# Shaping an antibody interface against a DUF4440 protein

The starting design is an antibody Fv, made of heavy chain (HC) and light chain (LC) variable domains, modelled on a loop-rich face of a DUF4440 domain-containing protein from Pseudomonadota. Every structure here is a prediction, and every binding outcome is inferred from those predictions rather than measured.

Target sequence: MASLSPHPLWRMEQQFWLGDAAFHAQHLAPGALMVLPPPVGVLDRAGTLASIRGVPRWETVRFDDQVLADDGTGVVVLAYRAHASRGAPGGAYAALCSSTYVRHQDQWLLALHHQTPLP

Starting design: VH: QVQLVQSGAEVKKPGSSVKVSCKASGYTPVLPFYSWVRQAPGQGLEYLGIIAGYNGTANYNEKFKGRVTITADKSTSTAYMELSSLRSEDTAVYYCARHDVDILTFELTKVVWGQGTMVTVSS VL: DVVMTQSPLSLPVTLGQPASISCRSSQSVVDIVRNNMLYWFQQRPGQSPRRLIYKASNLDSGVPDRFSGSGSGTDFTLKISRVEAEDVGVYYCMQQLDLLGTFGQGTKLEIK

The two are predicted to dock like this:
């Protein structure tokens, strides 16, 4: 609670940066899209899972300028600035991000994620 | 070790089409990109286009847009380049190259080249 | 449209001496995150191109450290500290600010 918004989706968002393919498979919506920096562009759910299988993820991530929009209909949007690190010199990465979560029964699933790299 | 093997040399008449294949053997990344570059005899390198092998999205050099089609078959790790309405000026060695992607930053990384395919257009 | 201009186009070098190749772009090749999207390739006689340098100054895997790249913005240089017989070939700079690359004309390096 102290470092993140009380809404549980902020913890889930952080886990998408840090978590493995099993986490992603459990929490990506069936029609999920990842809008990633050029040249990769758009990945669907299957492409996302395949791309991270067996690959090291970010070691740390921190969010700034967090905004949450909840329309009360089962859609929540997160917008934020990410700061991620691989733990090695020159391994830092920053991006302006958004994520859209949709409610399916009693579970939130990530439907859309977007990253725009920052200097 | 990754190897890109291209289809054999072709001799074509003006106005016809050619389709060159580029098959990757060995390791294939999940997010491969395939580039096509040509080199006319005694000339420099010229980019034709690039395709994302995982979803088929292609980008073309405007000089060749309308005449070039780049495709990829994910199941066989093979990229294709088809050039239509051939002219004598299209006589060149056609190279494919495959790029890996850094999965964390999404940047193109390592590049591996095929052996080249000579396409001769003669009347 | 970005134009890449190499100098010199022909470079005869005595074995064991240094070589320097210049590449100039008509526009900045710096991307949104401040990387110089400039690459150097070597093409030995009868062979496919091989990447030597990525992002202006980074040596590709397996490339001897006698090769180095420098420069920023629009002006770039490839250097070979001591030319060896195996270095004969044509050297190309390429910008790739977008997905499609633009090559320079090439510099033919020969042992005199």
């Amino acid at each position: 609670m102290a470092s993140l918004s009380p809404h549980p989706l902020w913890r889930m968002e952080q886990q998408f940066w840090l978590g493995d393919a099993a986490f992603h498979a459990q929490h990506l919506a069936p029609g999920a899209l990842m809008v990633l920096p050029p040249p990769v562009g758009v990945l669907d759910r299957a492409g996302t899972l395949a791309s991270i299988r067996g690959v090291p993820r970010w070691e740390t991530v921190r969010f700034d300028d967090q905004v949450l929009a909840d329309d009360g209909t089962g859609v929540v949007v997160l917008a934020y600035r990410a700061h991620a690190s691989r733990g090695a010199p020159g391994g830092a990465y920053a991006a302006l991000c958004s994520s859209t979560y949709v409610r399916h029964q009693d579970q939130w699933l990530l439907a859309l994620h977007h990253q725009t790299p920052l200097p | 070790q990754v190897q890109l093997v291209q289809s054999g040399a072709e001799v074509k008449k003006p106005g016809s089409s050619v389709k060159v294949s580029c098959k990757a053997s060995g390791y294939t990344p999940v997010l491969p990109f395939y580039s096509w570059v040509r080199q006319a005899p005694g000339q420099g390198l010229e980019y034709l286009g690039i395709i994302a092998g995982y979803n088929g999205t292609a980008n073309y050099n405007e000089k060749f847009k309308g005449r070039v089609t780049i495709t990829a078959d994910k199941s066989t790790s093979t990229a294709y380049m088809e050039l239509s309405s051939l002219r004598s000026e299209d006589t060149a060695v056609y190279y494919c190259a495959r790029h890996d992607v850094d999965i964390l930053t999404f940047e193109l990384t390592k590049v591996v080249w095929g052996q080249g395919t000579m396409v001769t257009v003669s009347s | 449209d970005v134009v890449m201009t190499q100098s010199p186009l022909s470079l005869p070098v005595t074995l064991g001496q240094p070589a320097s190749i210049s590449c100039r772009s008509s526009q900045s090749v710096v991307d949104i995150v401040r990387n110089n999207m400039l690459y150097w390739f070597q093409q030995r006689p009868g062979q496919s191109p091989r990447r030597l340098i990525y992002k202006a100054s980074n040596l590709d895997s397996g490339v001897p450290d006698r090769f180095s790249g420098s420069g920023s913005g629009t002006d770039f240089t490839l250097k070979i500290s001591r030319v060896e017989a195996e270095d004969v070939g044509v050297y190309y700079c390429m910008q790739q600010l977008d997905l499609l690359g633009t090559f320079g004309q090439g510099t033919k390096l020969e042992i005199k």

Residues are numbered sequentially along each chain, without a standard antibody scheme.

Of the antibody's binding loops, or CDRs, CDR-H3 reaches the widest stretch of the target. HC Asp102 forms a salt bridge with target Arg86, HC Ile103 rests against target Ser51 and Val55, and HC Leu104 lies against target Arg57, Trp58 and Arg86. HC Val101, Phe106 and Leu108 meet the nonpolar target loop running from Leu36 to Val40.

From CDR-H1, HC Val30, Leu31 and Phe33 together cover target Pro39, Val40, Leu43, Ala50 and Ser51. In CDR-H2, HC Tyr54 hydrogen-bonds to the backbone of target Val40. LC Leu99 touches target Pro39, while LC Val33 meets the target's C-terminal stretch, Pro117 to Pro119.

Each trial makes one edit to the current lead, the best design so far, and is judged against it. At the outset, that is the starting design.

## CDR-H3 and CDR-L3 against the target's loops

Trial 1 makes the edit HC Asp102Arg, and the variant is predicted to bind much more weakly. Aspartate pairs its negative charge with target Arg86, whereas arginine would bring a longer, positive side chain to the same spot. Repulsion is a plausible cause, but the variant has no reliable modelled placement from which to read new contacts.

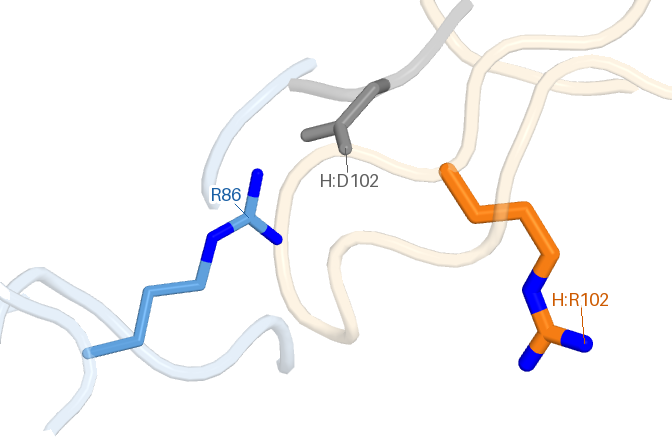
HC Asp102Arg laid onto the earlier design's pose, with the old side chain in gray, the new one in orange and target Arg86 in blue. These views use one predicted model apiece and draw its polar contacts as dashes; the text counts only contacts that most of the models share.

In trial 2, LC Leu99Asp leaves predicted binding about the same. The leucine in CDR-L3 sits against the ring of target Pro39, which the shorter, charged aspartate only grazes. That nonpolar contact appears to contribute little, perhaps because HC residues also cover the proline. The edit is not kept.

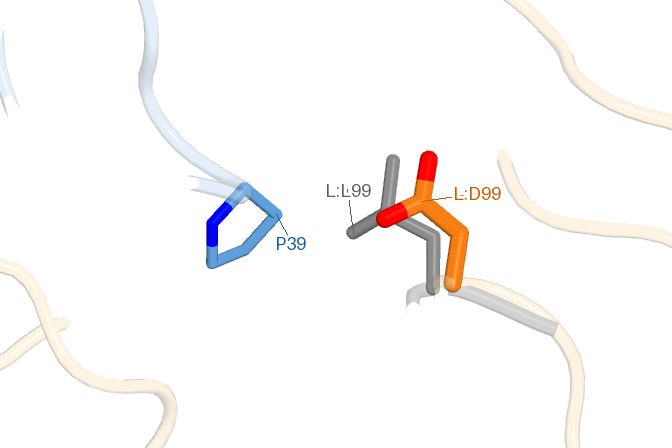
LC Leu99Asp beside target Pro39.

Trial 3 tests HC Leu104Phe, with no clear change in predicted binding. Phenylalanine retains the contacts with target Arg57, Trp58 and Arg86 and extends to Val55 and Pro56, while HC Phe106 picks up target Tyr93. However, HC Val30 and Leu31 lose target Ser51, and the salt bridge from HC Asp102 disappears. The gains and losses may cancel, which shows why an edit must be read across the whole interface. Leucine stays.

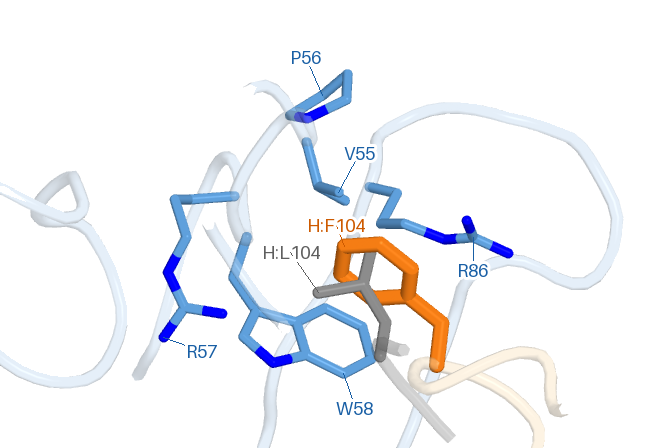
HC Leu104Phe with target Val55, Pro56, Arg57, Trp58 and Arg86.

With HC Asp102Gln, in trial 4, the design is predicted to bind far more weakly. Glutamine is polar but neutral, so it cannot form the salt bridge to target Arg86, and this variant also has no dependable position on the target. Repulsion therefore cannot explain both replacements. Aspartate's charge, its short length or its influence on loop shape may matter, since trial 3 keeps the aspartate and loses the bridge at no net cost.

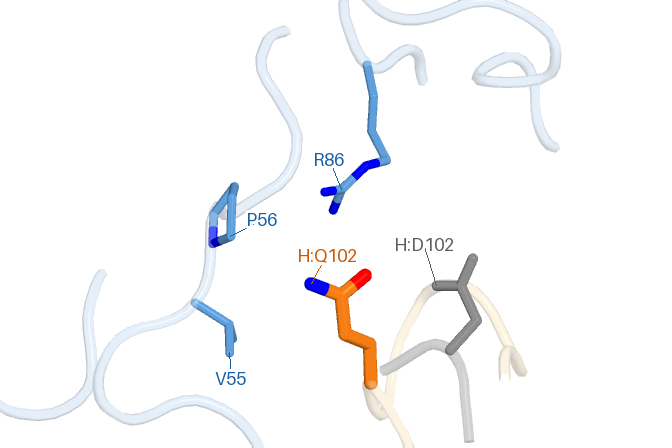
HC Asp102Gln with target Val55, Pro56 and Arg86.

Trial 5, HC Leu108Met, is predicted to bind about as tightly as the current lead. Methionine lies on target Pro39 as leucine does, although LC Val33 loses touch with target Pro119. Either medium-sized nonpolar side chain seems adequate here, and leucine is retained.

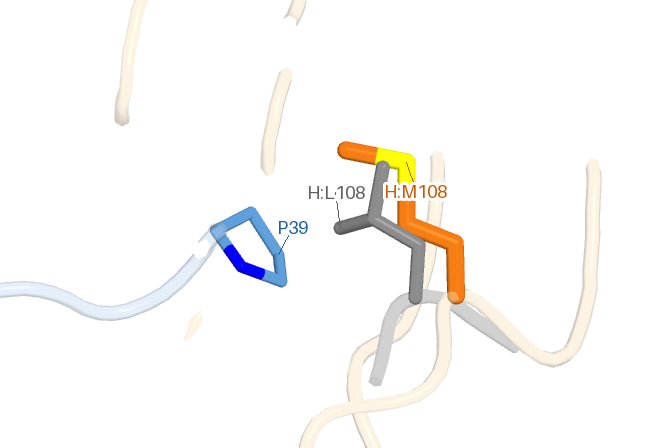
HC Leu108Met beside target Pro39.

Trial 6 introduces HC Phe106Val, giving a variant predicted to bind much more weakly. The phenylalanine ring spans target Leu36, Pro37 and Val40. Valine is also hydrophobic, but it is short and branches next to the backbone, so it probably cannot cover that surface. The modelled arrangement is too uncertain to confirm this, and the starting design remains the current lead.

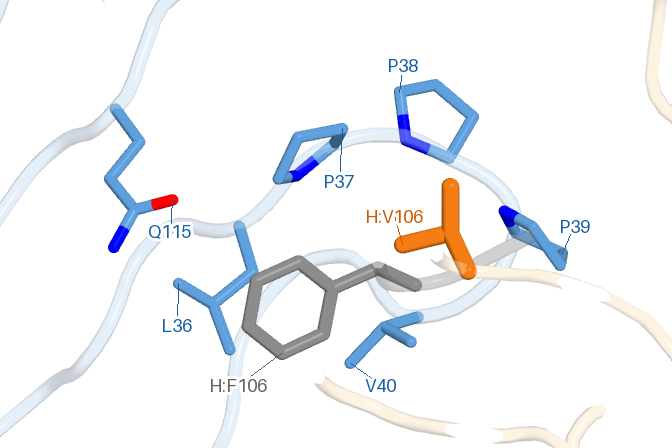
HC Phe106Val with the target loop from Leu36 to Val40 and target Gln115.

## Within CDR-H1

Trial 7 makes the edit HC Pro32Val, and the variant is predicted to bind much more tightly. Neither residue touches the target consistently, so direct contacts do not explain the result. The position lies between HC Leu31 and Phe33, both of which meet the target. Replacing proline frees a constrained backbone angle and restores an amide hydrogen, which might let the loop seat those neighbours better. This variant becomes the current lead, and HC Val32 is carried forward.

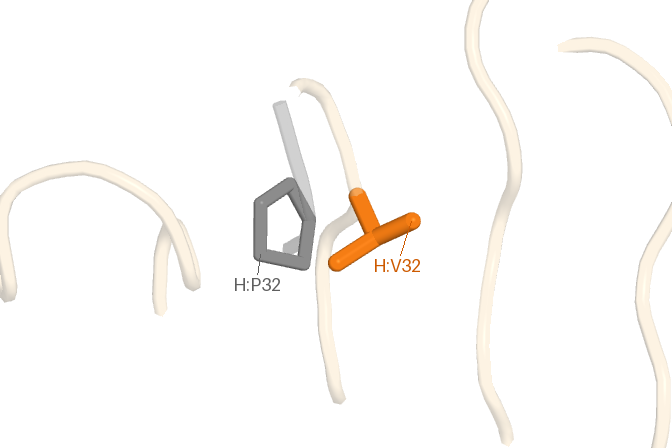
HC Pro32Val, with no target residue near enough to be drawn.

## CDR-H3 and CDR-H2 on the target surface

In trial 8, HC Leu104Arg yields a design predicted to bind far more weakly. Arginine still lies against target Arg57, Trp58 and Arg86 and adds Pro56, but it places a positive charge close to that of Arg86. Next door, HC Thr105 loses the contacts it makes with target Trp58 and Tyr93 in the current lead. Repulsion and disturbed packing probably both contribute, and the edit is dropped.

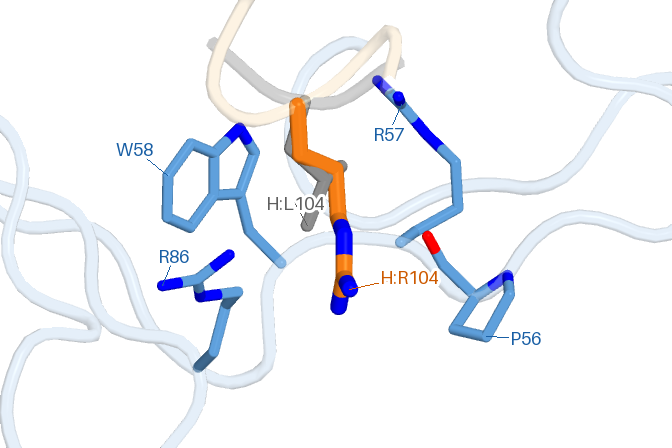
HC Leu104Arg with target Pro56, Arg57, Trp58 and Arg86.

Trial 9 tests HC Asn55Phe, and predicted binding is essentially unchanged. The asparagine has no lasting contact with the target, whereas phenylalanine reaches target Val42 and Leu43. Its neighbour HC Tyr54 gives up the hydrogen bond to the backbone of target Val40, bonds instead to target Asp44 and the backbone of Gly47, and leans on that glycine. This looks like an exchange between comparable arrangements. Asparagine stays.

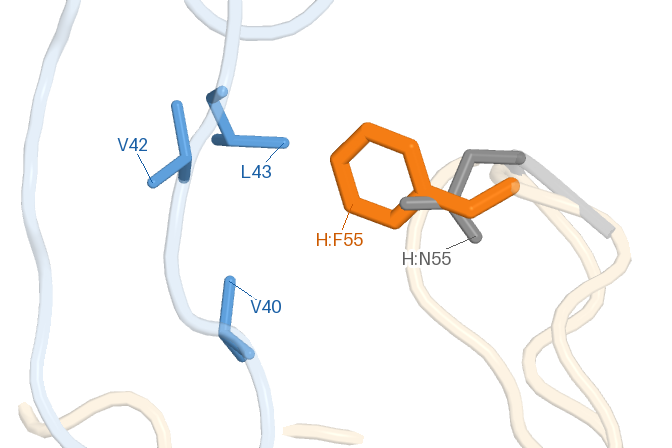
HC Asn55Phe with target Val40, Val42 and Leu43.

HC Phe106His, in trial 10, is predicted to bind on a par with the current lead. Histidine preserves the contacts with target Leu36, Pro37 and Val40. It is more polar than phenylalanine but also offers a flat aromatic ring. Set beside the valine result, this suggests that shape and reach matter more here than hydrophobicity alone. The current lead keeps phenylalanine.

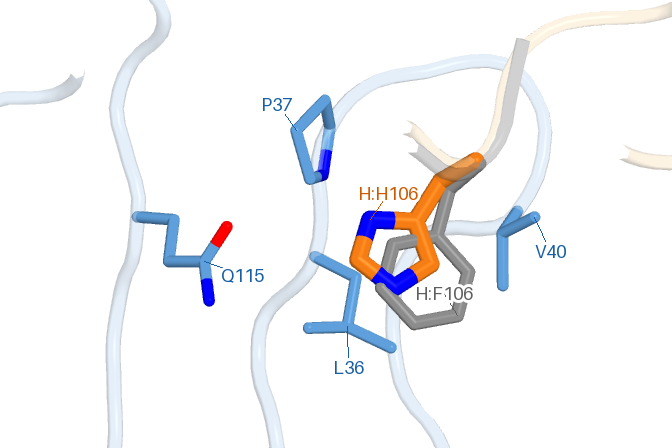
HC Phe106His with target Leu36, Pro37, Val40 and Gln115.

## CDR-L1 and the target's C-terminus

Trial 11 introduces LC Ile32Asp, which makes little difference to predicted binding. Isoleucine only brushes target Pro119, and aspartate makes no persistent contact. A position this peripheral seems to tolerate even a switch from nonpolar to charged. The edit is not carried forward.

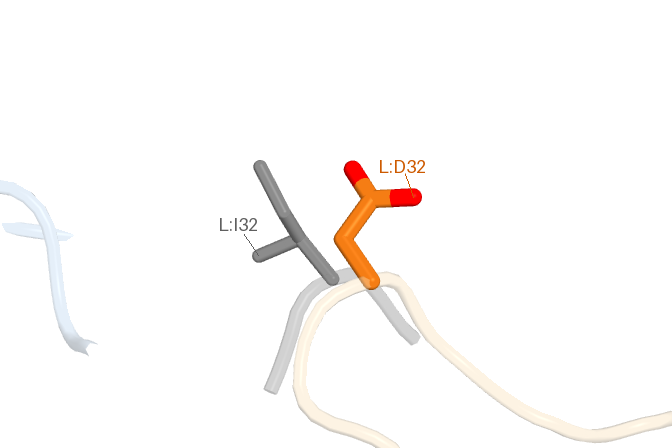
LC Ile32Asp, with no target residue close enough to appear.

## Along CDR-H3

With HC Ile103Pro, in trial 12, the design is predicted to bind more tightly. In the current lead, isoleucine rests on target Val55, and proline does the same, so the contacts offer no explanation. One possibility is that proline's ring steadies the backbone between HC Asp102 and Leu104 in a shape suited to the target. Together with trial 7, this suggests that the value of a proline depends on where it sits. The variant becomes the current lead, carrying both HC Val32 and Pro103.

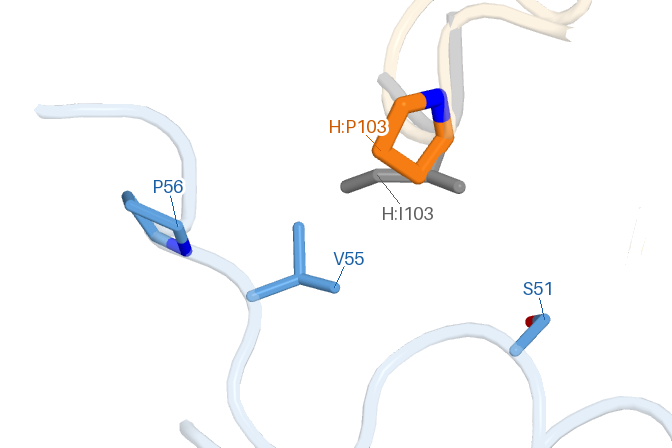
HC Ile103Pro with target Ser51, Val55 and Pro56.

In trial 13, HC Val111Met leaves predicted binding where it stands. This position is at the base of CDR-H3, and neither side chain keeps any contact with the target. Methionine's extra length apparently finds nothing useful to reach, and valine remains.

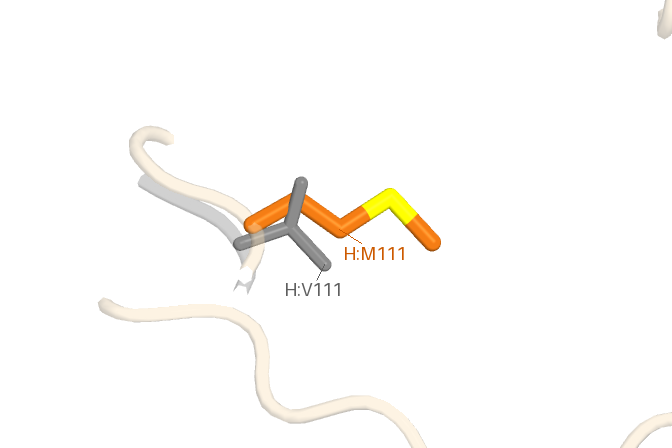
HC Val111Met, with no target residue within drawing distance.

Trial 14 tests HC Leu104Trp, and the result is predicted to bind much more weakly. Tryptophan keeps target Trp58 and Arg86, touches target Pro56 and hydrogen-bonds to its backbone. It loses target Arg57, however, and HC Thr105 again parts from target Trp58 and Tyr93.

The same loss at HC Thr105 accompanies arginine in trial 8, so a long or very bulky side chain may unsettle this part of the loop whatever its charge. The smaller phenylalanine is tolerated, though in the starting design. A new hydrogen bond does not appear to make up for the disruption, and leucine stays.

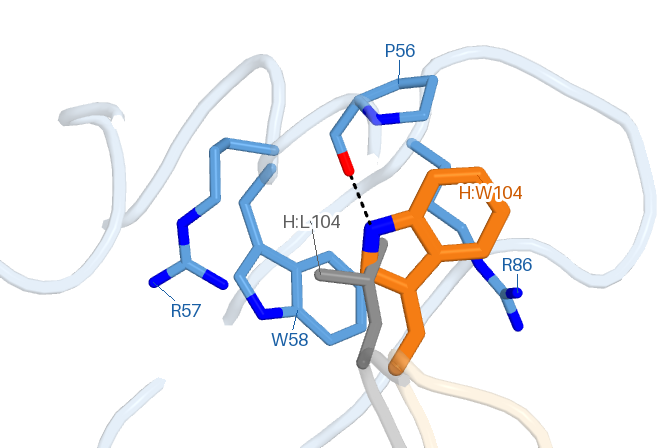
HC Leu104Trp with target Pro56, Arg57, Trp58 and Arg86.

Trial 15 makes the edit HC Phe106Leu, giving a variant predicted to bind more weakly. Leucine holds on to target Leu36 and Val40 but misses Pro37. Elsewhere, HC Leu31 loses target Leu43, and HC Thr105 loses target Trp58 and Tyr93. Aromatic rings often stack well against proline, which could explain why phenylalanine and histidine suit this position better than leucine or valine. The edit is set aside.

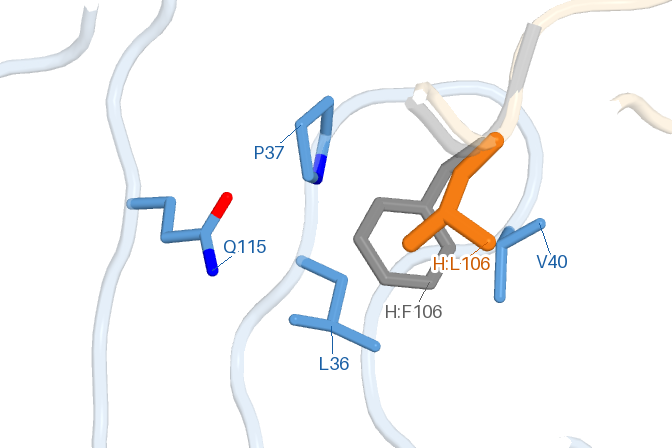
HC Phe106Leu with target Leu36, Pro37, Val40 and Gln115.

## The interface as a whole

The best design in the series is the trial 12 variant, which differs from the start by HC Pro32Val and HC Ile103Pro. It is predicted to bind much more tightly than the starting design, and its modelled interface is well defined.

Final design: VH: QVQLVQSGAEVKKPGSSVKVSCKASGYTPVLVFYSWVRQAPGQGLEYLGIIAGYNGTANYNEKFKGRVTITADKSTSTAYMELSSLRSEDTAVYYCARHDVDPLTFELTKVVWGQGTMVTVSS VL: DVVMTQSPLSLPVTLGQPASISCRSSQSVVDIVRNNMLYWFQQRPGQSPRRLIYKASNLDSGVPDRFSGSGSGTDFTLKISRVEAEDVGVYYCMQQLDLLGTFGQGTKLEIK

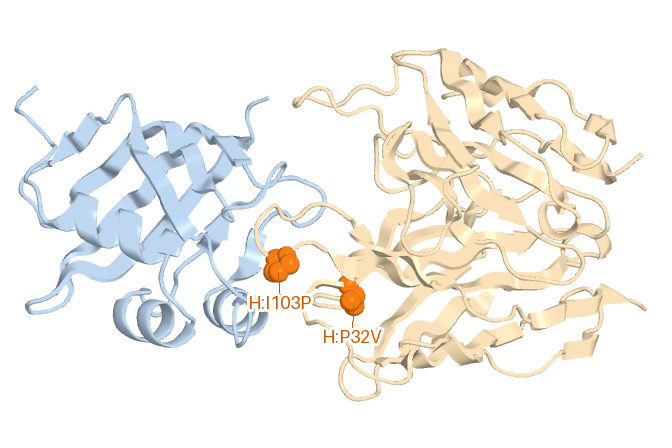
The whole final complex, with the target in pale blue, the binder in pale orange and the side chains from HC Pro32Val and HC Ile103Pro as orange spheres.

For this target, the predictions favor a largely nonpolar interface centred on CDR-H3, with a short, acidic HC Asp102 facing target Arg86. HC position 104 suits a moderately sized hydrophobic side chain against target Arg57, Trp58 and Arg86, one that leaves HC Thr105 on target Trp58 and Tyr93. HC position 106 suits an aromatic ring, phenylalanine or histidine, across target Leu36, Pro37 and Val40. Valine is favored at HC position 32 and proline at HC position 103, possibly for their effects on loop shape.

Around this core, HC Val30, Leu31, Phe33 and Tyr54 cover the target's Pro39 loop and the surface out to Ser51, while LC Val33 and Arg34 meet its C-terminus, though no trial edits these residues. HC positions 55, 108 and 111 and LC positions 32 and 99 accept the replacements tried without a predicted gain.

The predictions argue against arginine or glutamine at HC position 102, arginine or tryptophan at HC position 104, and valine or leucine in place of the ring at HC position 106.